Design review of a nanobody against a PhnB-like domain-containing protein

The target is a PhnB-like domain-containing protein, or possibly one domain of it: MAPLLNPYLNFDGNAREAMEYYKEVFGGDLNLHTFGEMGGGAGQEYADKIMHGMLTTPDGFTIMGSDGPPGMEYASGNNFAVSLSGEEEDTLRRYWEKLSDGGQVSVPLERQMWGDVFGMCTDRFGVPWMVNISTPQG

The starting nanobody (VHH) is: EVQLVESGGGLVQTGGSLRLSCTASGSISGFVFIGWYRQVPGTQYELVAGITKGDGLMYEDSVKGRFTISRDNAKNTLYLQMNSLKPEDTGMYYCAGLNMLSNKISWGQGTQVTVSS

The two are predicted to dock like this:
Amino acid sequence: MAPLLNPYLNFDGNAREAMEYYKEVFGGDLNLHTFGEMGGGAGQEYADKIMHGMLTTPDGFTIMGSDGPPGMEYASGNNFAVSLSGEEEDTLRRYWEKLSDGGQVSVPLERQMWGDVFGMCTDRFGVPWMVNISTPQG
Amino acid sequence: EVQLVESGGGLVQTGGSLRLSCTASGSISGFVFIGWYRQVPGTQYELVAGITKGDGLMYEDSVKGRFTISRDNAKNTLYLQMNSLKPEDTGMYYCAGLNMLSNKISWGQGTQVTVSS
Repeated sequence: MAPLLNPYLNFDGNAREAMEYYKEVFGGDLNLHTFGEMGGGAGQEYADKIMHGMLTTPDGFTIMGSDGPPGMEYASGNNFAVSLSGEEEDTLRRYWEKLSDGGQVSVPLERQMWGDVFGMCTDRFGVPWMVNISTPQG
Repeated sequence: EVQLVESGGGLVQTGGSLRLSCTASGSISGFVFIGWYRQVPGTQYELVAGITKGDGLMYEDSVKGRFTISRDNAKNTLYLQMNSLKPEDTGMYYCAGLNMLSNKISWGQGTQVTVSS
């Protein structure tokens, strides 16, 4: 089997909410496994946390995510972004609007000097995104 | 598909020790969770001990301090060291894991542990 590459997103207890949100943004099939389902989790509070989740989108990409095990300290990274790019302007603008809603926009989605429409945001769950919309040229 | 095969069960007296092994046909590191389950006759399966991605350890309260879970990635083997065994530890023990890429749970066939008075 050929290697695969996809984002794996770690959350501090709210992976279910985050992954359900990404299903609203991208569509597709979401499948979640909880710590309680596998028999783990300290008391009831941890049983509902996500051990592993997988979203497969109609556009053919995969997003995985989970909550850390009990006692894990959450630490966000600031040296990466998940990049969405292509030529399908309506689709990419729709993703941008949903991802930036409730988040923080660092670069507004606007046409740049090199000709593409580009933006950057951090969504409401702290995940950094880039969107680039290319124009086909003859 | 990764196959899981348990071994090391048997008959032991109260207070004794056993070590269970679970050998995978493929990479054990591909599981986001892998662990040992037991079924006591007339009951449901219960998690005994598990290892999460990132090496988090999980133990059922009744086995803490007596059982130790570990793995050897080079041998694709998961272990359960069971010390200070009690008759209530009697049951069929299974290895099971949740595969990251397939998002499916694999189960072994089980190994019997019987603890006599």

The site combines target strands carrying Tyr8, His33, Met51, His52, Met54 and Met64 with a helical stretch carrying Phe35, Met38 and Gly39. Numbering is sequential along each chain and follows no antibody scheme. All structures and binding outcomes here are computational estimates, and none has been measured.

In the binder's CDR3, Met100 and Asn103 form backbone hydrogen bonds to target His52 and His33, respectively, while Leu98 rests on target His33 and Ile105 on target Met38. In CDR1, Val32 meets target His52, and Phe33 lies against target Met38 and Met51. Met58 of CDR2 and framework residues Tyr37 and Leu47 contact the target helix.

The first variant, L98I in CDR3, scores about level with the parent sequence. Leucine touches only target His33, whereas isoleucine also reaches Met51 and His52. The binder shifts, gaining contacts with target Tyr8 and Phe35 but losing some with Met38 and Gly39. These effects may cancel, and the change is not kept.

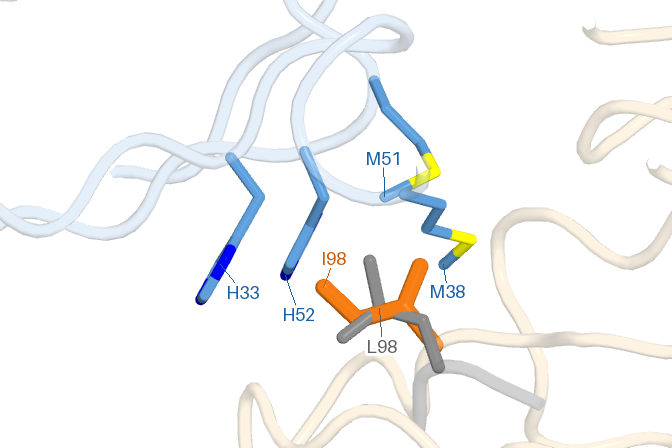
L98I is shown with the old side chain in gray, the new one in orange, and target His33, Met38, Met51 and His52 in blue. The close-ups each come from a single predicted structure, whose polar contacts are dashed; the text follows the consensus of the predictions, so the two can differ.

Together, V32N, F33R and M58L come out far behind in the prediction. The original CDR1 and CDR2 residues cover target His52, Met38, Met51 and Phe35, and the variant cannot be placed reliably. Polar and charged groups may suit this largely nonpolar surface poorly, but no single change can be blamed.

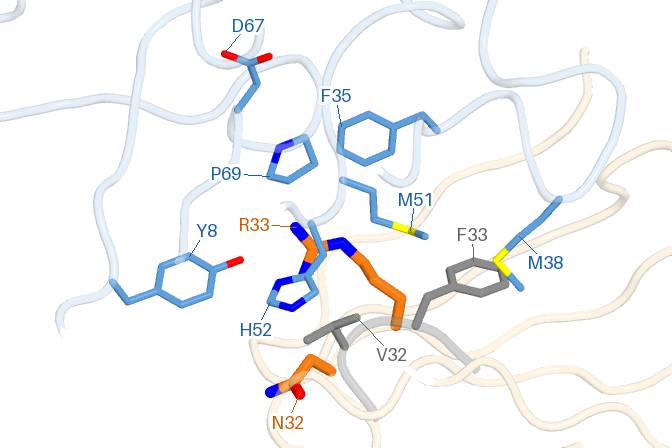
F33R and V32N are shown with target Tyr8, Phe35, Met38, Met51 and His52.

L98A leaves the prediction about where it was. Alanine gives up target His33 for Met51, and the binder shifts with the same exchange of other contacts as in L98I. Leucine stays, although its full bulk appears dispensable.

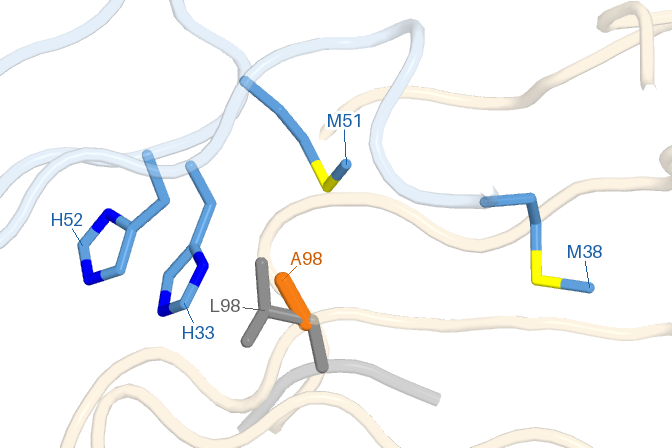
L98A is shown with target His33, Met38, Met51 and His52.

With I105G in CDR3, the variant scores below the parent sequence. Isoleucine lies against target Met38, while glycine holds no lasting contact. The binder moves, and its Phe33 and Tyr37 also lose Met38, although its Tyr45 picks that residue up. A nonpolar side chain here probably helps seat the binder on the helix.

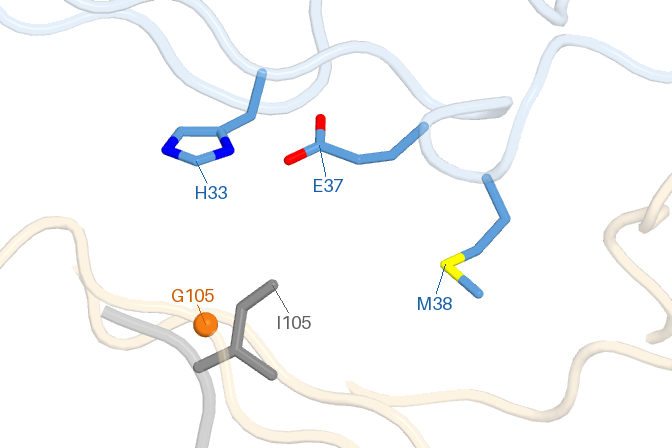
I105G appears beside target His33, Glu37 and Met38.

The combination of V32D, L98M and L101W scores far below the parent sequence. Binder Val32 and Leu98 normally meet target His52 and His33, while binder Leu101 only grazes target Met54 and Met64. No dependable pose emerges, so a buried aspartate charge or a crowded tryptophan is only a possible cause.

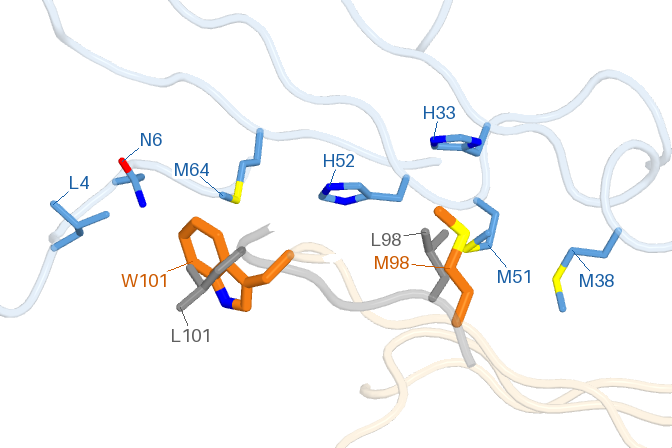
L98M and L101W are shown with target Leu4, His33, Met51, His52 and Met64.

T52I, in CDR2, comes out roughly even. Threonine skims target Phe35, Met51 and Pro69, and the more hydrophobic isoleucine settles against Phe35 and Pro69. The shifted binder gains hydrogen bonds to target Gly40 and Asn10 but loses the one to the Met38 backbone, along with its Gly39 contact. The trade appears neutral, and threonine stays.

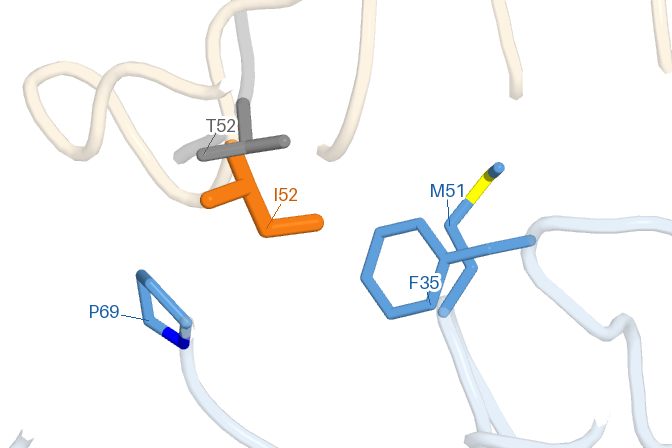
T52I is shown with target Phe35, Met51 and Pro69.

The CDR3 variant L101D scores about the same as the parent sequence. Leucine's glancing contact with target Met54 and Met64 gives way to aspartate against target Leu4, and binder Leu98 gains target Met51 and His52. Tolerance of a charge suggests that position 101 is partly exposed. The change is not carried forward.

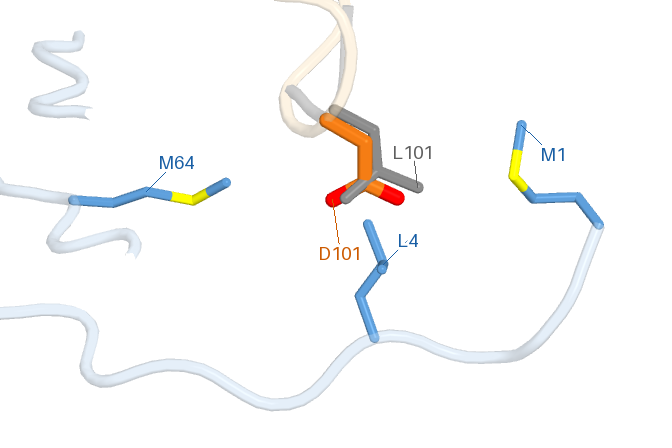
L101D appears with target Met1, Leu4 and Met64.

F33L, L101H and N103R together put the variant far behind in the prediction. They replace the binder's aromatic ring on target Met38 and Met51, its lightly engaged Leu101, and the asparagine that hydrogen bonds to target His33. The variant has no trustworthy pose, and the three effects cannot be separated here.

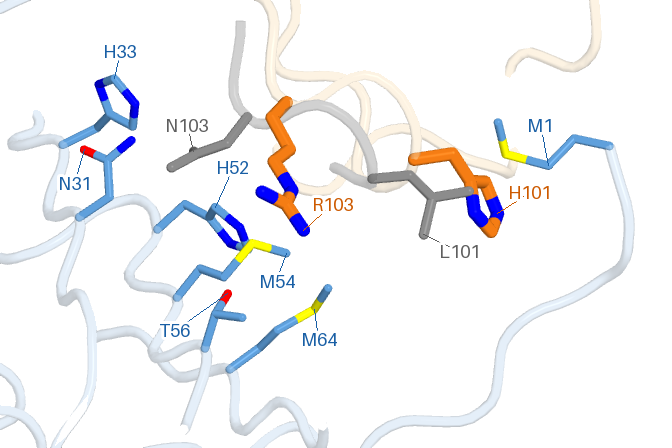
N103R and L101H are shown with target Asn31, His33, His52, Met54 and Met64.

V32H alone scores far below the parent sequence. Valine fits against target His52, but with histidine the binder has no reliable placement. A larger, more polar ring may not fit there. A need for a small nonpolar residue would also agree with the variants containing V32N and V32D.

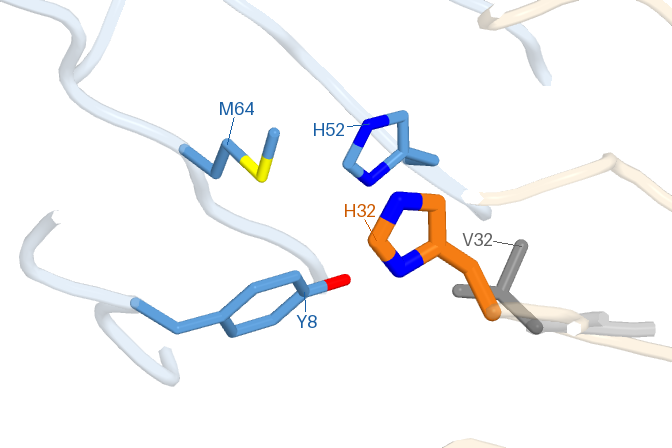
V32H is shown with target Tyr8, His52 and Met64.

On its own, N103R comes out far behind. Asparagine bonds to target His33 through both backbone and side chain and rests on target Met54, while the arginine variant yields no credible pose. Its long, charged side chain probably cannot reproduce that close fit. This change could be enough to explain the earlier triple variant containing it, leaving F33L and L101H unresolved.

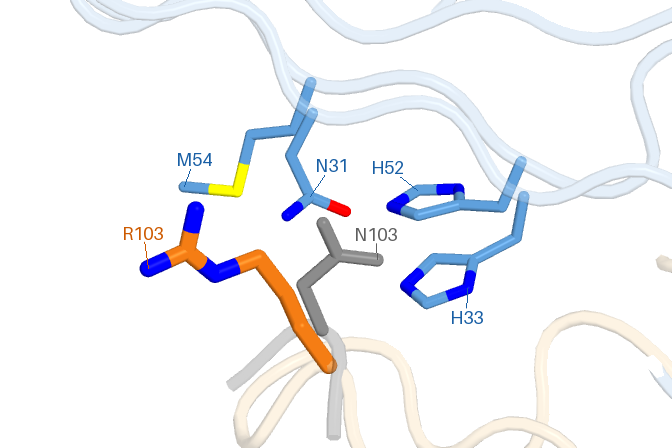
N103R appears with target Asn31, His33, His52 and Met54.

N103G scores below the parent sequence. Glycine keeps the backbone hydrogen bond to target His33 but loses the side-chain bond and the contact with target Met54, and the binder shifts. The backbone bond alone seems insufficient.

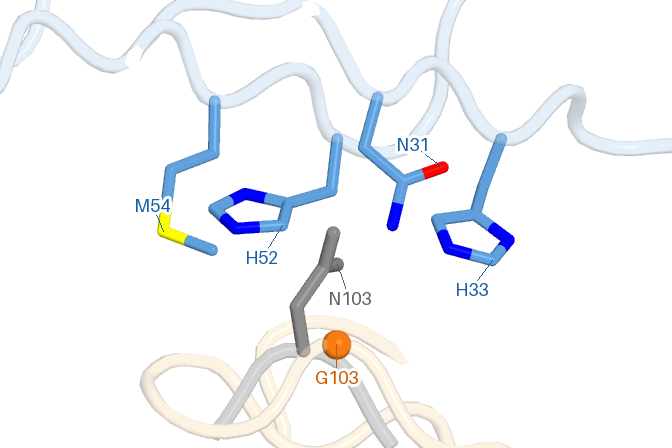
N103G is shown with target Asn31, His33, His52 and Met54.

N103T also comes out behind in the prediction. Threonine retains the backbone bond and touches target Asn31, but it lacks the side-chain bond to target His33 and the Met54 contact. Binder Met58 also leaves target Phe35. Taken together, the replacements suggest that both the length and the amide of asparagine matter.

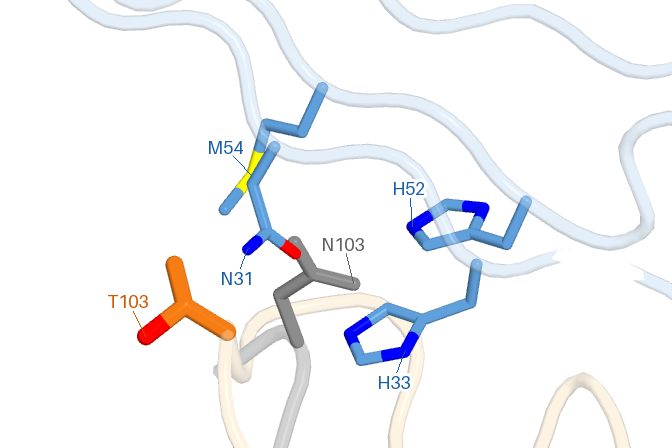
N103T is drawn beside target Asn31, His33, His52 and Met54.

The CDR3 changes M100K, L101N and I105V together score above the parent sequence, and all three are carried forward. Lysine keeps methionine's contacts with target Tyr8, His52 and Met64, plausibly through its long hydrocarbon stem, and the backbone bond persists. Asparagine reaches target Leu4, and valine still covers target Met38. Elsewhere, binder Lys53 gains a hydrogen bond to target Asn10, and binder Leu98 adds target Met51 and His52. The gain cannot be assigned to any one change.

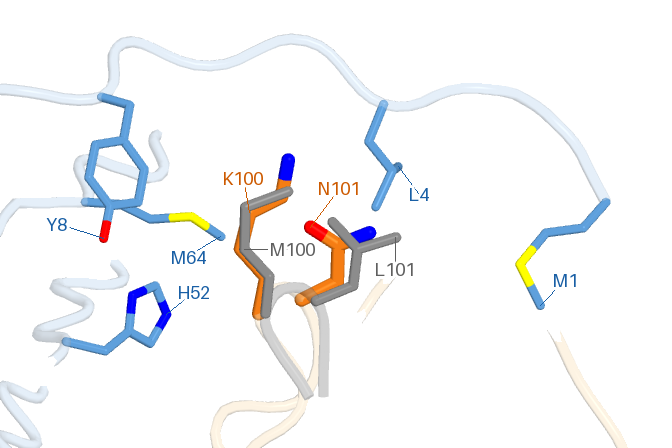
M100K and L101N are shown with target Met1, Leu4, Tyr8, His52 and Met64.

G54D, in CDR2, comes out ahead of this new parent sequence and is kept. Glycine has no consistent target contact, and aspartate only brushes target Tyr74. So faint a contact does not explain the gain.

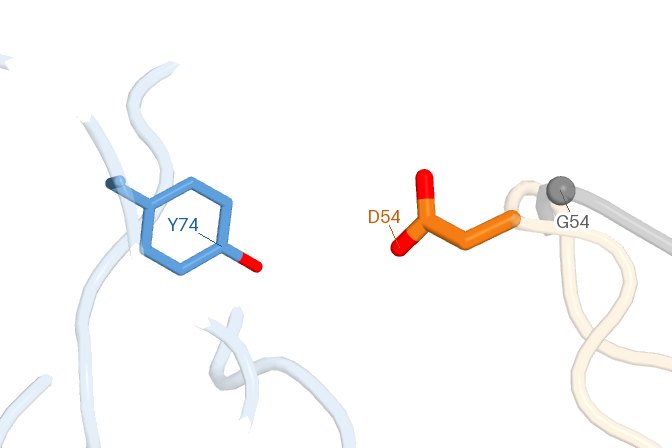
G54D is shown with target Tyr74.

A variant carrying M58N, L98Q and N101I scores far below the parent sequence. Before the changes, binder Met58 touches target Phe35 and Gly40, binder Leu98 touches target His33 and Met51, and binder Asn101 touches target Leu4. Afterward the pose is uncertain. Placing amides against nonpolar Phe35 and Met51 may be costly, but no change is tested alone.

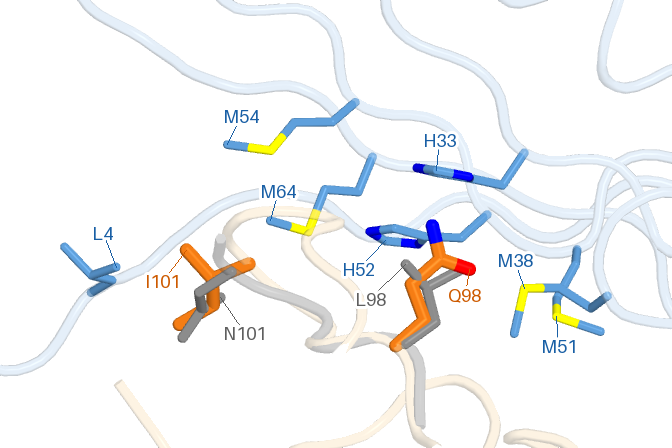
L98Q and N101I are laid onto the parent sequence's pose, with target Leu4, His33, Met51 and His52.

With G56Y in CDR2, the design comes out ahead in the prediction, and the change is kept. Where glycine makes no lasting contact, tyrosine lies against Pro69 and Pro70 in a target loop. Aromatic rings pair well with proline rings, which may outweigh the loss of binder Lys53's bond to target Asn10 and binder Leu98's contact with target Met51.

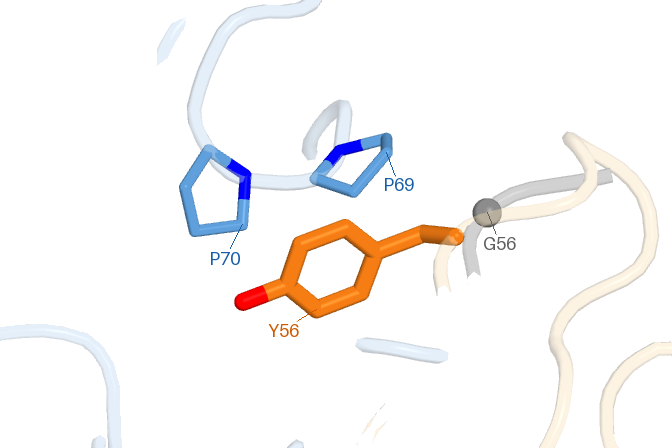
G56Y is shown with target Pro69 and Pro70.

The best design carries G54D, G56Y, M100K, L101N and I105V: EVQLVESGGGLVQTGGSLRLSCTASGSISGFVFIGWYRQVPGTQYELVAGITKDDYLMYEDSVKGRFTISRDNAKNTLYLQMNSLKPEDTGMYYCAGLNKNSNKVSWGQGTQVTVSS

It scores far above the starting nanobody, and its interface is predicted with confidence. In this model, binder Asp54 rests on target Pro69 and Met72, binder Lys53 meets target Tyr8, and binder Asn103 also bonds to the backbone of target Asn31.

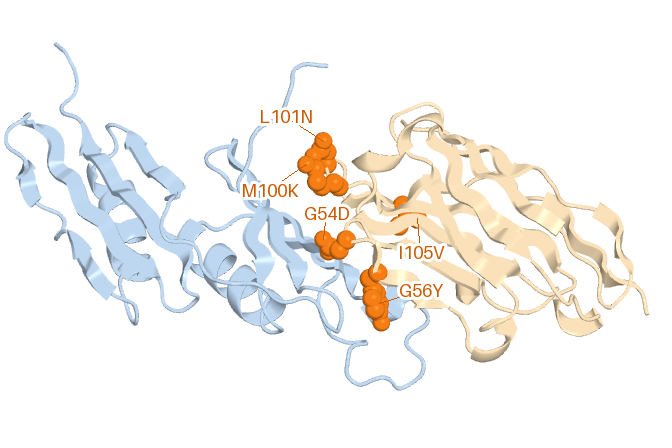
The final complex is shown with the target in pale blue, the binder in pale orange, and side chains that differ from the start as orange spheres.

Against the target's strands, the predictions favor a binder with asparagine at 103, a small nonpolar valine at 32, and backbone hydrogen bonds from positions 100 and 103 to target His52 and His33. A long side chain at binder position 100, methionine or lysine, covers target Tyr8, His52 and Met64. Against the helix, they favor an aliphatic residue at binder position 105, with binder Phe33, Tyr37 and Met58 retained, although those three are never changed alone. CDR2 benefits from aspartate at 54 and from tyrosine at 56, beside the target's prolines.

The binder has more freedom at 98, which accepts isoleucine or alanine, at 52, which accepts isoleucine, and at 101, which accepts small polar residues. The predictions argue against histidine at 32, glycine at 105, and arginine, glycine or threonine at 103. On the weaker evidence of combined changes, they also disfavor other polar residues at binder position 32 and polar or charged ones at 33, 58 and 98.